Client: Which surface of the hydrogenase maturation factor HypA does this 72-residue minibinder cover?

Target: MHELSLIEALIEELDNQSKSNEWGKILKVNLKVGAMRQVIPEVMVFAFQVATEGTFLDGAKLELDVVPIRWKCRTCGKEWSEEKATTGLCEECGSVDVELLNGMELEIESLEVEDINVTEN

Starting binder: QRRRTVKLDLLQLIAKEYRGMTLDELAARADTVELLMVYRRDGQLLGDLEVRIDGRVRFVRVEITADEITVQ

Consultant: It covers the target's first helix, its C-terminal strands and a short helical patch nearby. All structures and binding outcomes here are computer predictions, not measurements.

Client: What happens with the binder swaps Y39I and F59I?

Consultant: Y39 rests against target L100 and M104, and F59 against target S5, L6, A9 and L106. The mutant is predicted to be a weaker binder than the parent, meaning the best design so far. It cannot be placed reliably, so lost aromatic packing is only a possible cause.

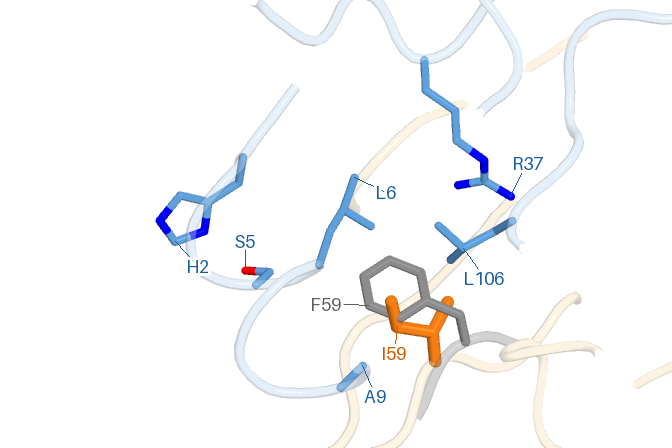
F59I near target S5, L6, A9 and L106, with the old side chain gray, the new one orange and target residues blue. Here and below, any dashes link polar atoms that lie close in one sampled model; the text follows the consensus of the predictions, so the two can differ.

Client: What about V6I with F59N?

Consultant: V6 touches target W23 and L111, while F59 lies against the first helix and L106. This pair is predicted to be neutral. I6 keeps a backbone bond to target L111 and reaches V113; N59 retains only target L106. A ring at 59 appears dispensable in this combination.

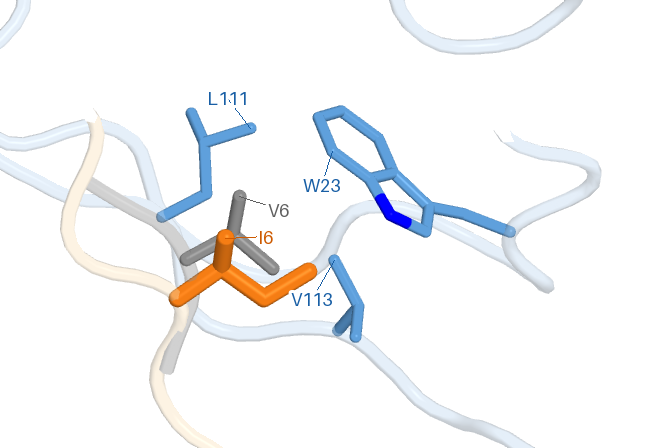
V6I beside target W23, L111 and V113.

Client: And Q1D with Y39F?

Consultant: Q1 grazes target E114, and Y39 covers target L100 and M104. Expected binding is about the same. D1 sits near the like-charged E114, and F39 keeps both partners, suggesting that the tyrosine hydroxyl matters little.

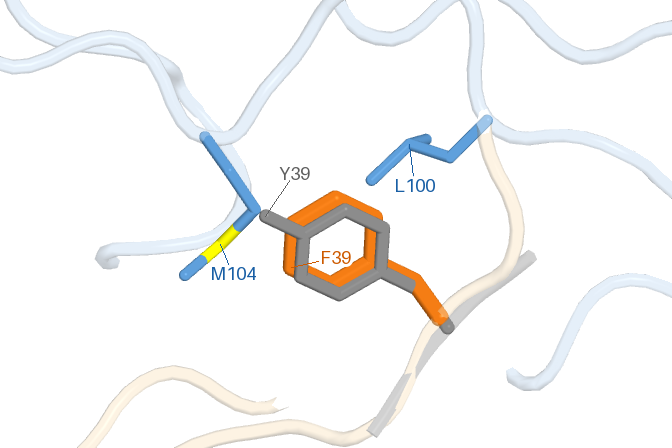
Y39F with target L100 and M104.

Client: How do G43Y and D48R fare?

Consultant: Loop residue G43 skims target E99; D48 forms a salt bridge with target R37 and touches M104. The swaps are predicted to be strongly deleterious. No dependable pose emerges. Arginine may repel R37, or tyrosine may strain the loop.

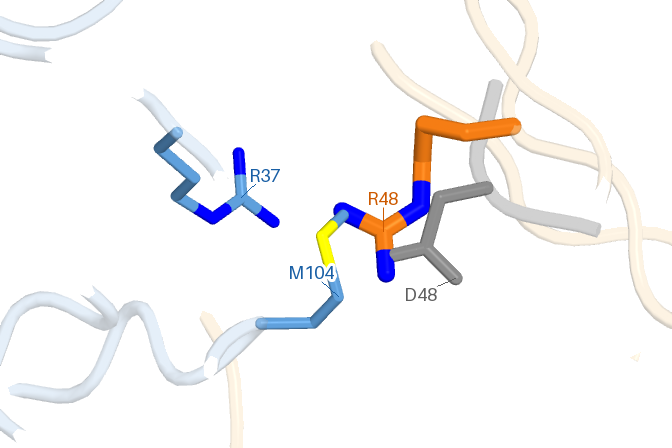
D48R near target R37 and M104.

Client: What of D9S and M37D?

Consultant: D9 lies near the similarly acidic target E107, and M37 contacts target M36 and M104. The prediction is neutral. S9 makes little contact, and D37 keeps only M104. Relieved repulsion might offset lost packing.

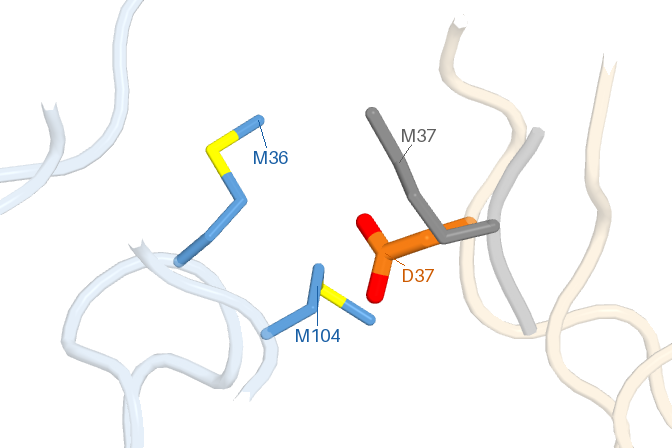
M37D beside target M36 and M104.

Client: Suppose the swaps are R40E and D48Y?

Consultant: R40 lies against target R74 and bonds to the L100 backbone; D48 pairs with target R37. A weaker binder is expected. E40 keeps the backbone bond but approaches acidic target D97, while Y48 hydrogen-bonds to R37. The mutant seemingly trades one repulsion for another while giving up a salt bridge.

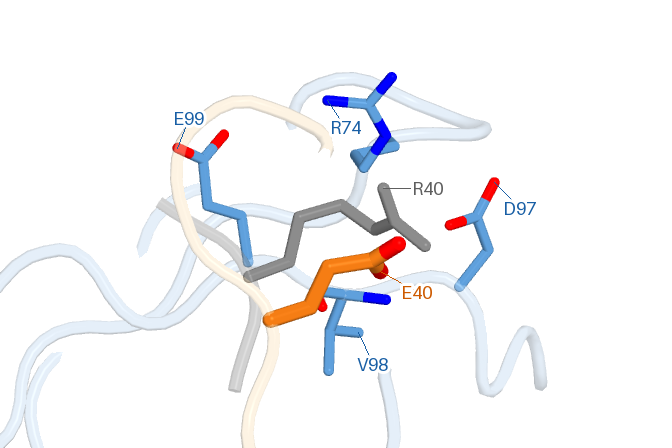
R40E among target R74, D97, V98 and E99.

Client: What do L10R and V57R do?

Consultant: Binder L10 touches target E13 and L106, and V57 meets target S5, E8 and A9. Together the swaps are predicted to be neutral. R10 shifts to target E107, and R57 retains S5 and E8. These acidic surroundings plausibly accommodate arginine.

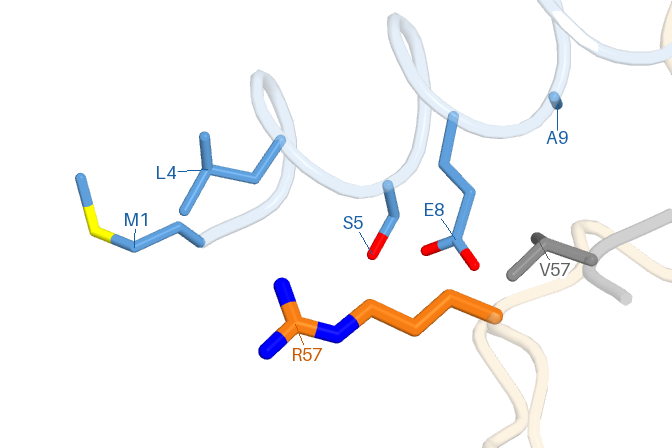
V57R near target S5, E8 and A9.

Client: And L13H with F59W?

Consultant: Binder L13 contacts target E13 and Q17, while F59 spans the first helix and target L106. This mutant is expected to bind more weakly. H13 hydrogen-bonds to both partners, but W59 loses L106, and the binder's N-terminus loses backbone bonds to target V113 and D115. The new polar bonds apparently fail to compensate.

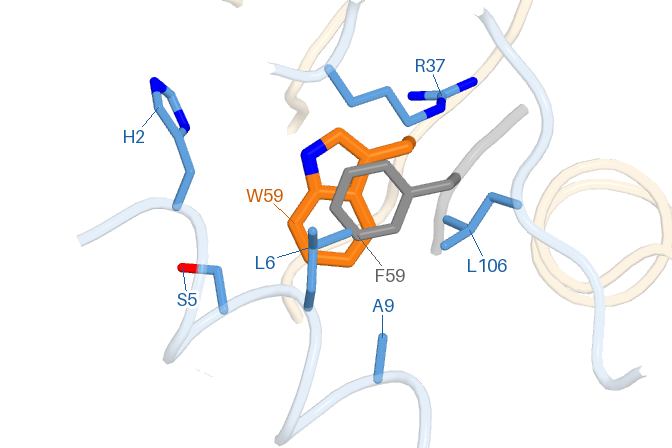
F59W with target S5, L6, A9 and L106.

Client: How about Y39K and F59Q?

Consultant: The original rings cover target L100 and M104, and the first helix and L106, respectively. A much weaker binder is predicted, with no trustworthy placement. Since a polar residue at 59 is tolerated alongside V6I, suspicion falls on putting lysine's charge against a hydrophobic patch.

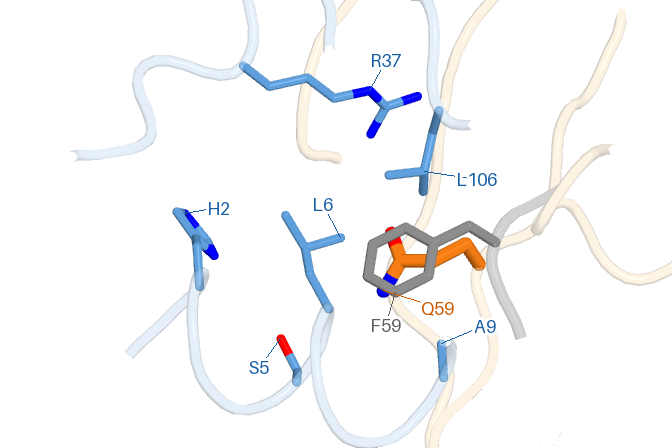
F59Q near target S5, L6, A9 and L106.

Client: What follows from R52N and V57W?

Consultant: R52 makes a salt bridge to target E8, and V57 touches target S5, E8 and A9. Predicted binding hardly moves, so the starting design remains the parent. N52 has no lasting contact and W57 keeps only S5, suggesting that this bridge is not essential.

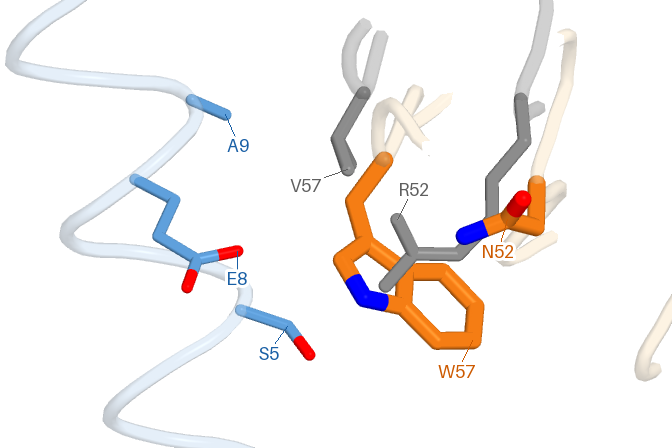
V57W and R52N beside target S5, E8 and A9.

Client: And R2P with L36E?

Consultant: R2 touches target D115 and bonds to its backbone; binder L36 only brushes target H2 and R37. The pair is predicted to be beneficial, and this mutant becomes the parent. P2 keeps the backbone bond, while E36 makes only glancing contact with H2. These contacts don't explain the gain, though proline might stiffen the terminus and glutamate might suit the nearby R37.

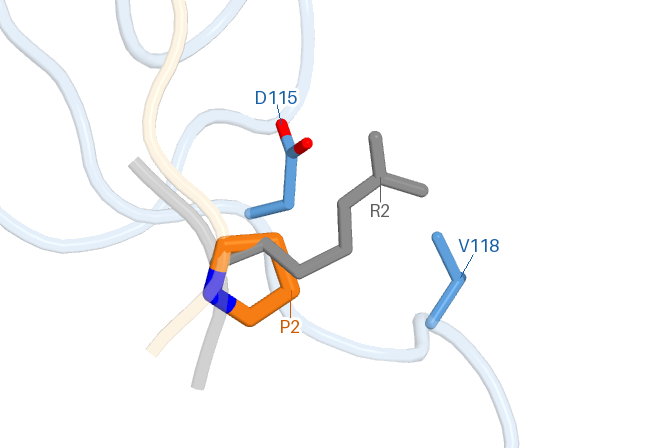
R2P near target D115 and V118.

Client: What about L11H and Q12S?

Consultant: In the parent's loop, L11 touches target L106 and bonds to its backbone, while Q12 has no steady partner. A stronger binder is expected, and both swaps carry forward. H11 hydrogen-bonds to target E13, Q17 and the I108 backbone, and S12 skims target L106 and E107. Binder L13 now bonds to the L106 backbone and reaches target L10. The loop seems to settle more snugly between helix and strand.

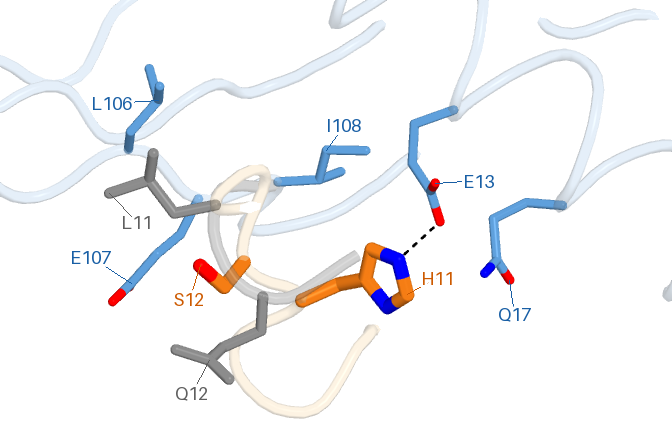
L11H and Q12S near target E13, Q17, L106 and I108, with the old binder laid onto the new pose.

Client: How do L13A and E50S compare?

Consultant: Binder L13 nestles among target L10, E13, L106 and I108, and E50 hydrogen-bonds to target S5. The predicted effect is strongly deleterious. A13 retains only E13, and S50 has no stable contact. Both shorter side chains probably fall short of their partners, though their shares of the loss are unknown.

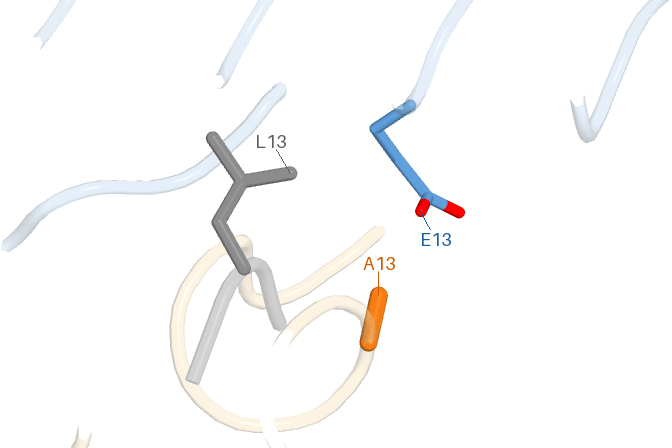
L13A beside target E13, with the old binder laid onto the new pose.

Client: And P2K with R40H?

Consultant: P2 bonds to the target's D115 backbone, and R40 to its L100 backbone, while touching R74 and E99. The mutant is predicted to be neutral, so the parent stays. Both backbone bonds persist, K2 reaches target V118 and T119, and H40 hydrogen-bonds to R74. Backbone pairing may matter more than these particular side chains.

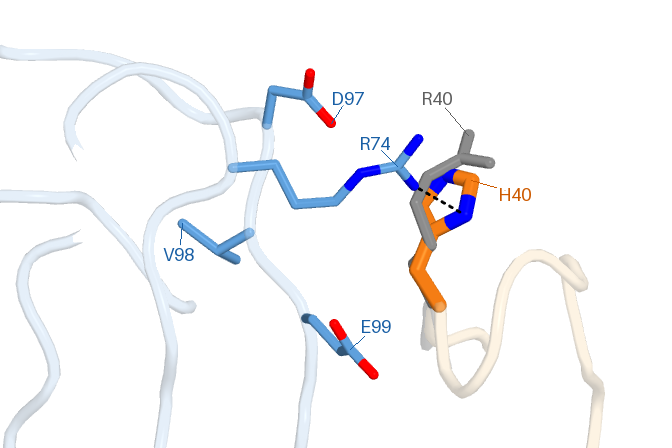
R40H among target R74, D97, V98 and E99.

Client: What happens with D48S and E50T?

Consultant: D48 pairs with target R37 and touches M104; E50 bonds to target S5. These swaps are predicted to be deleterious. S48 and T50 scarcely reach those partners, and binder E36 loses contacts it makes in the parent with target H2 and R37. A disrupted polar network is the likely cost.

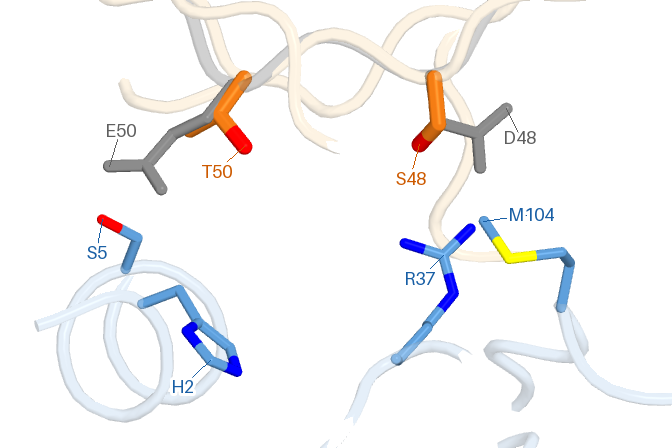
D48S and E50T near target H2, S5, R37 and M104.

Client: What of L10H and R41M?

Consultant: Binder L10 now just grazes target K32, E107 and I108, and R41 hydrogen-bonds to the target's L101 backbone. The combination is predicted to be beneficial and joins the parent. H10 stays peripheral, M41 leans on target L100, and binder R56 gains contact with target E12. Methionine may extend the hydrophobic patch, but neither swap is seen alone.

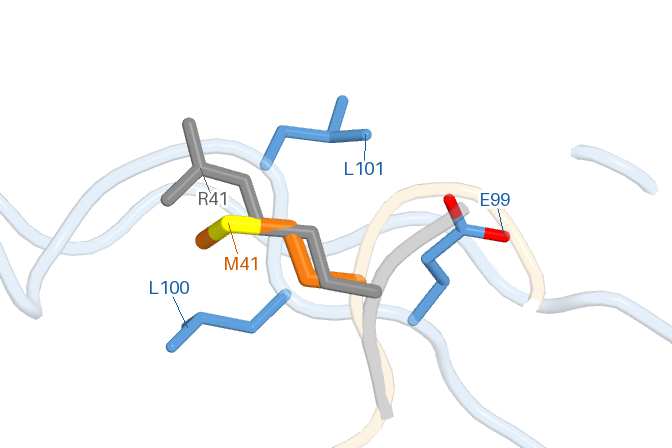
R41M beside target E99, L100 and L101.

Client: And V6L with I14W?

Consultant: V6 touches target W23 and bonds to the L111 backbone; I14 lightly brushes target R37 and L106. This mutant is expected to be a far weaker binder. Binder L6 adds target V113, and W14 presses against R37 and L106. The contacts don't explain the drop, although the added bulk could cause strain.

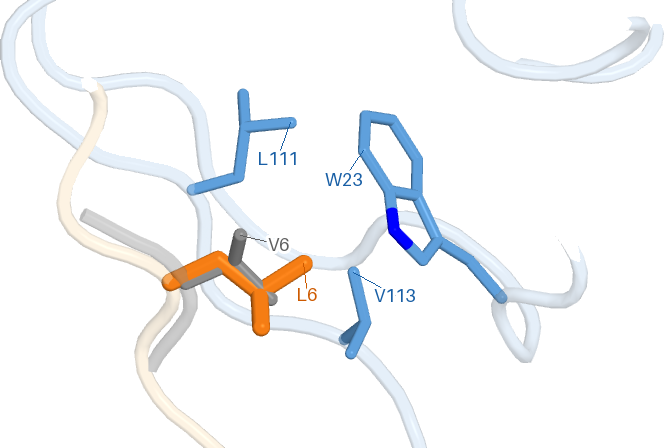
V6L with target W23, L111 and V113.

Client: Which design comes out best overall?

Consultant: The one carrying R2P, L10H, L11H, Q12S, L36E and R41M. It has a confidently modelled interface and is predicted to bind far better than the start.

Final binder: QPRRTVKLDHHSLIAKEYRGMTLDELAARADTVELEMVYRMDGQLLGDLEVRIDGRVRFVRVEITADEITVQ

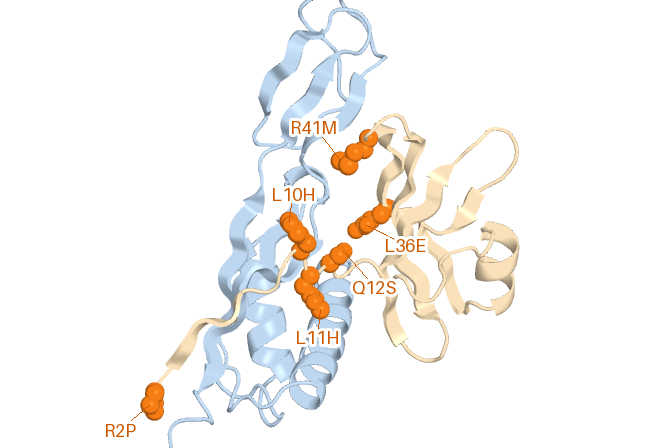
The final complex, with the target pale blue, the binder pale orange and side chains that differ from the start as orange spheres.

Client: So what does this target want from a binder?

Consultant: The predictions favor backbone pairing from binder positions 2, 4, 6, 8, 11 and 13 along the target's L106 to D115 stretch. Within the binder's loop, they favor a hydrogen-bonding histidine at 11, facing target E13 and Q17, and a leucine at 13, reaching target L10, L106 and I108.

On the binder's sheet, they favor an aromatic ring at 39 over target L100 and M104, perhaps supported by methionine at 41, and acidic side chains at 36, 48 and 50 facing target H2, R37 and S5. Binder positions 10, 52 and 57 look more permissive.

They disfavor shrinking binder L13, losing the ring at 39, removing the acids at 48 and 50, and combining leucine at 6 with tryptophan at 14. Because every swap comes paired with another, each single-position preference remains an inference.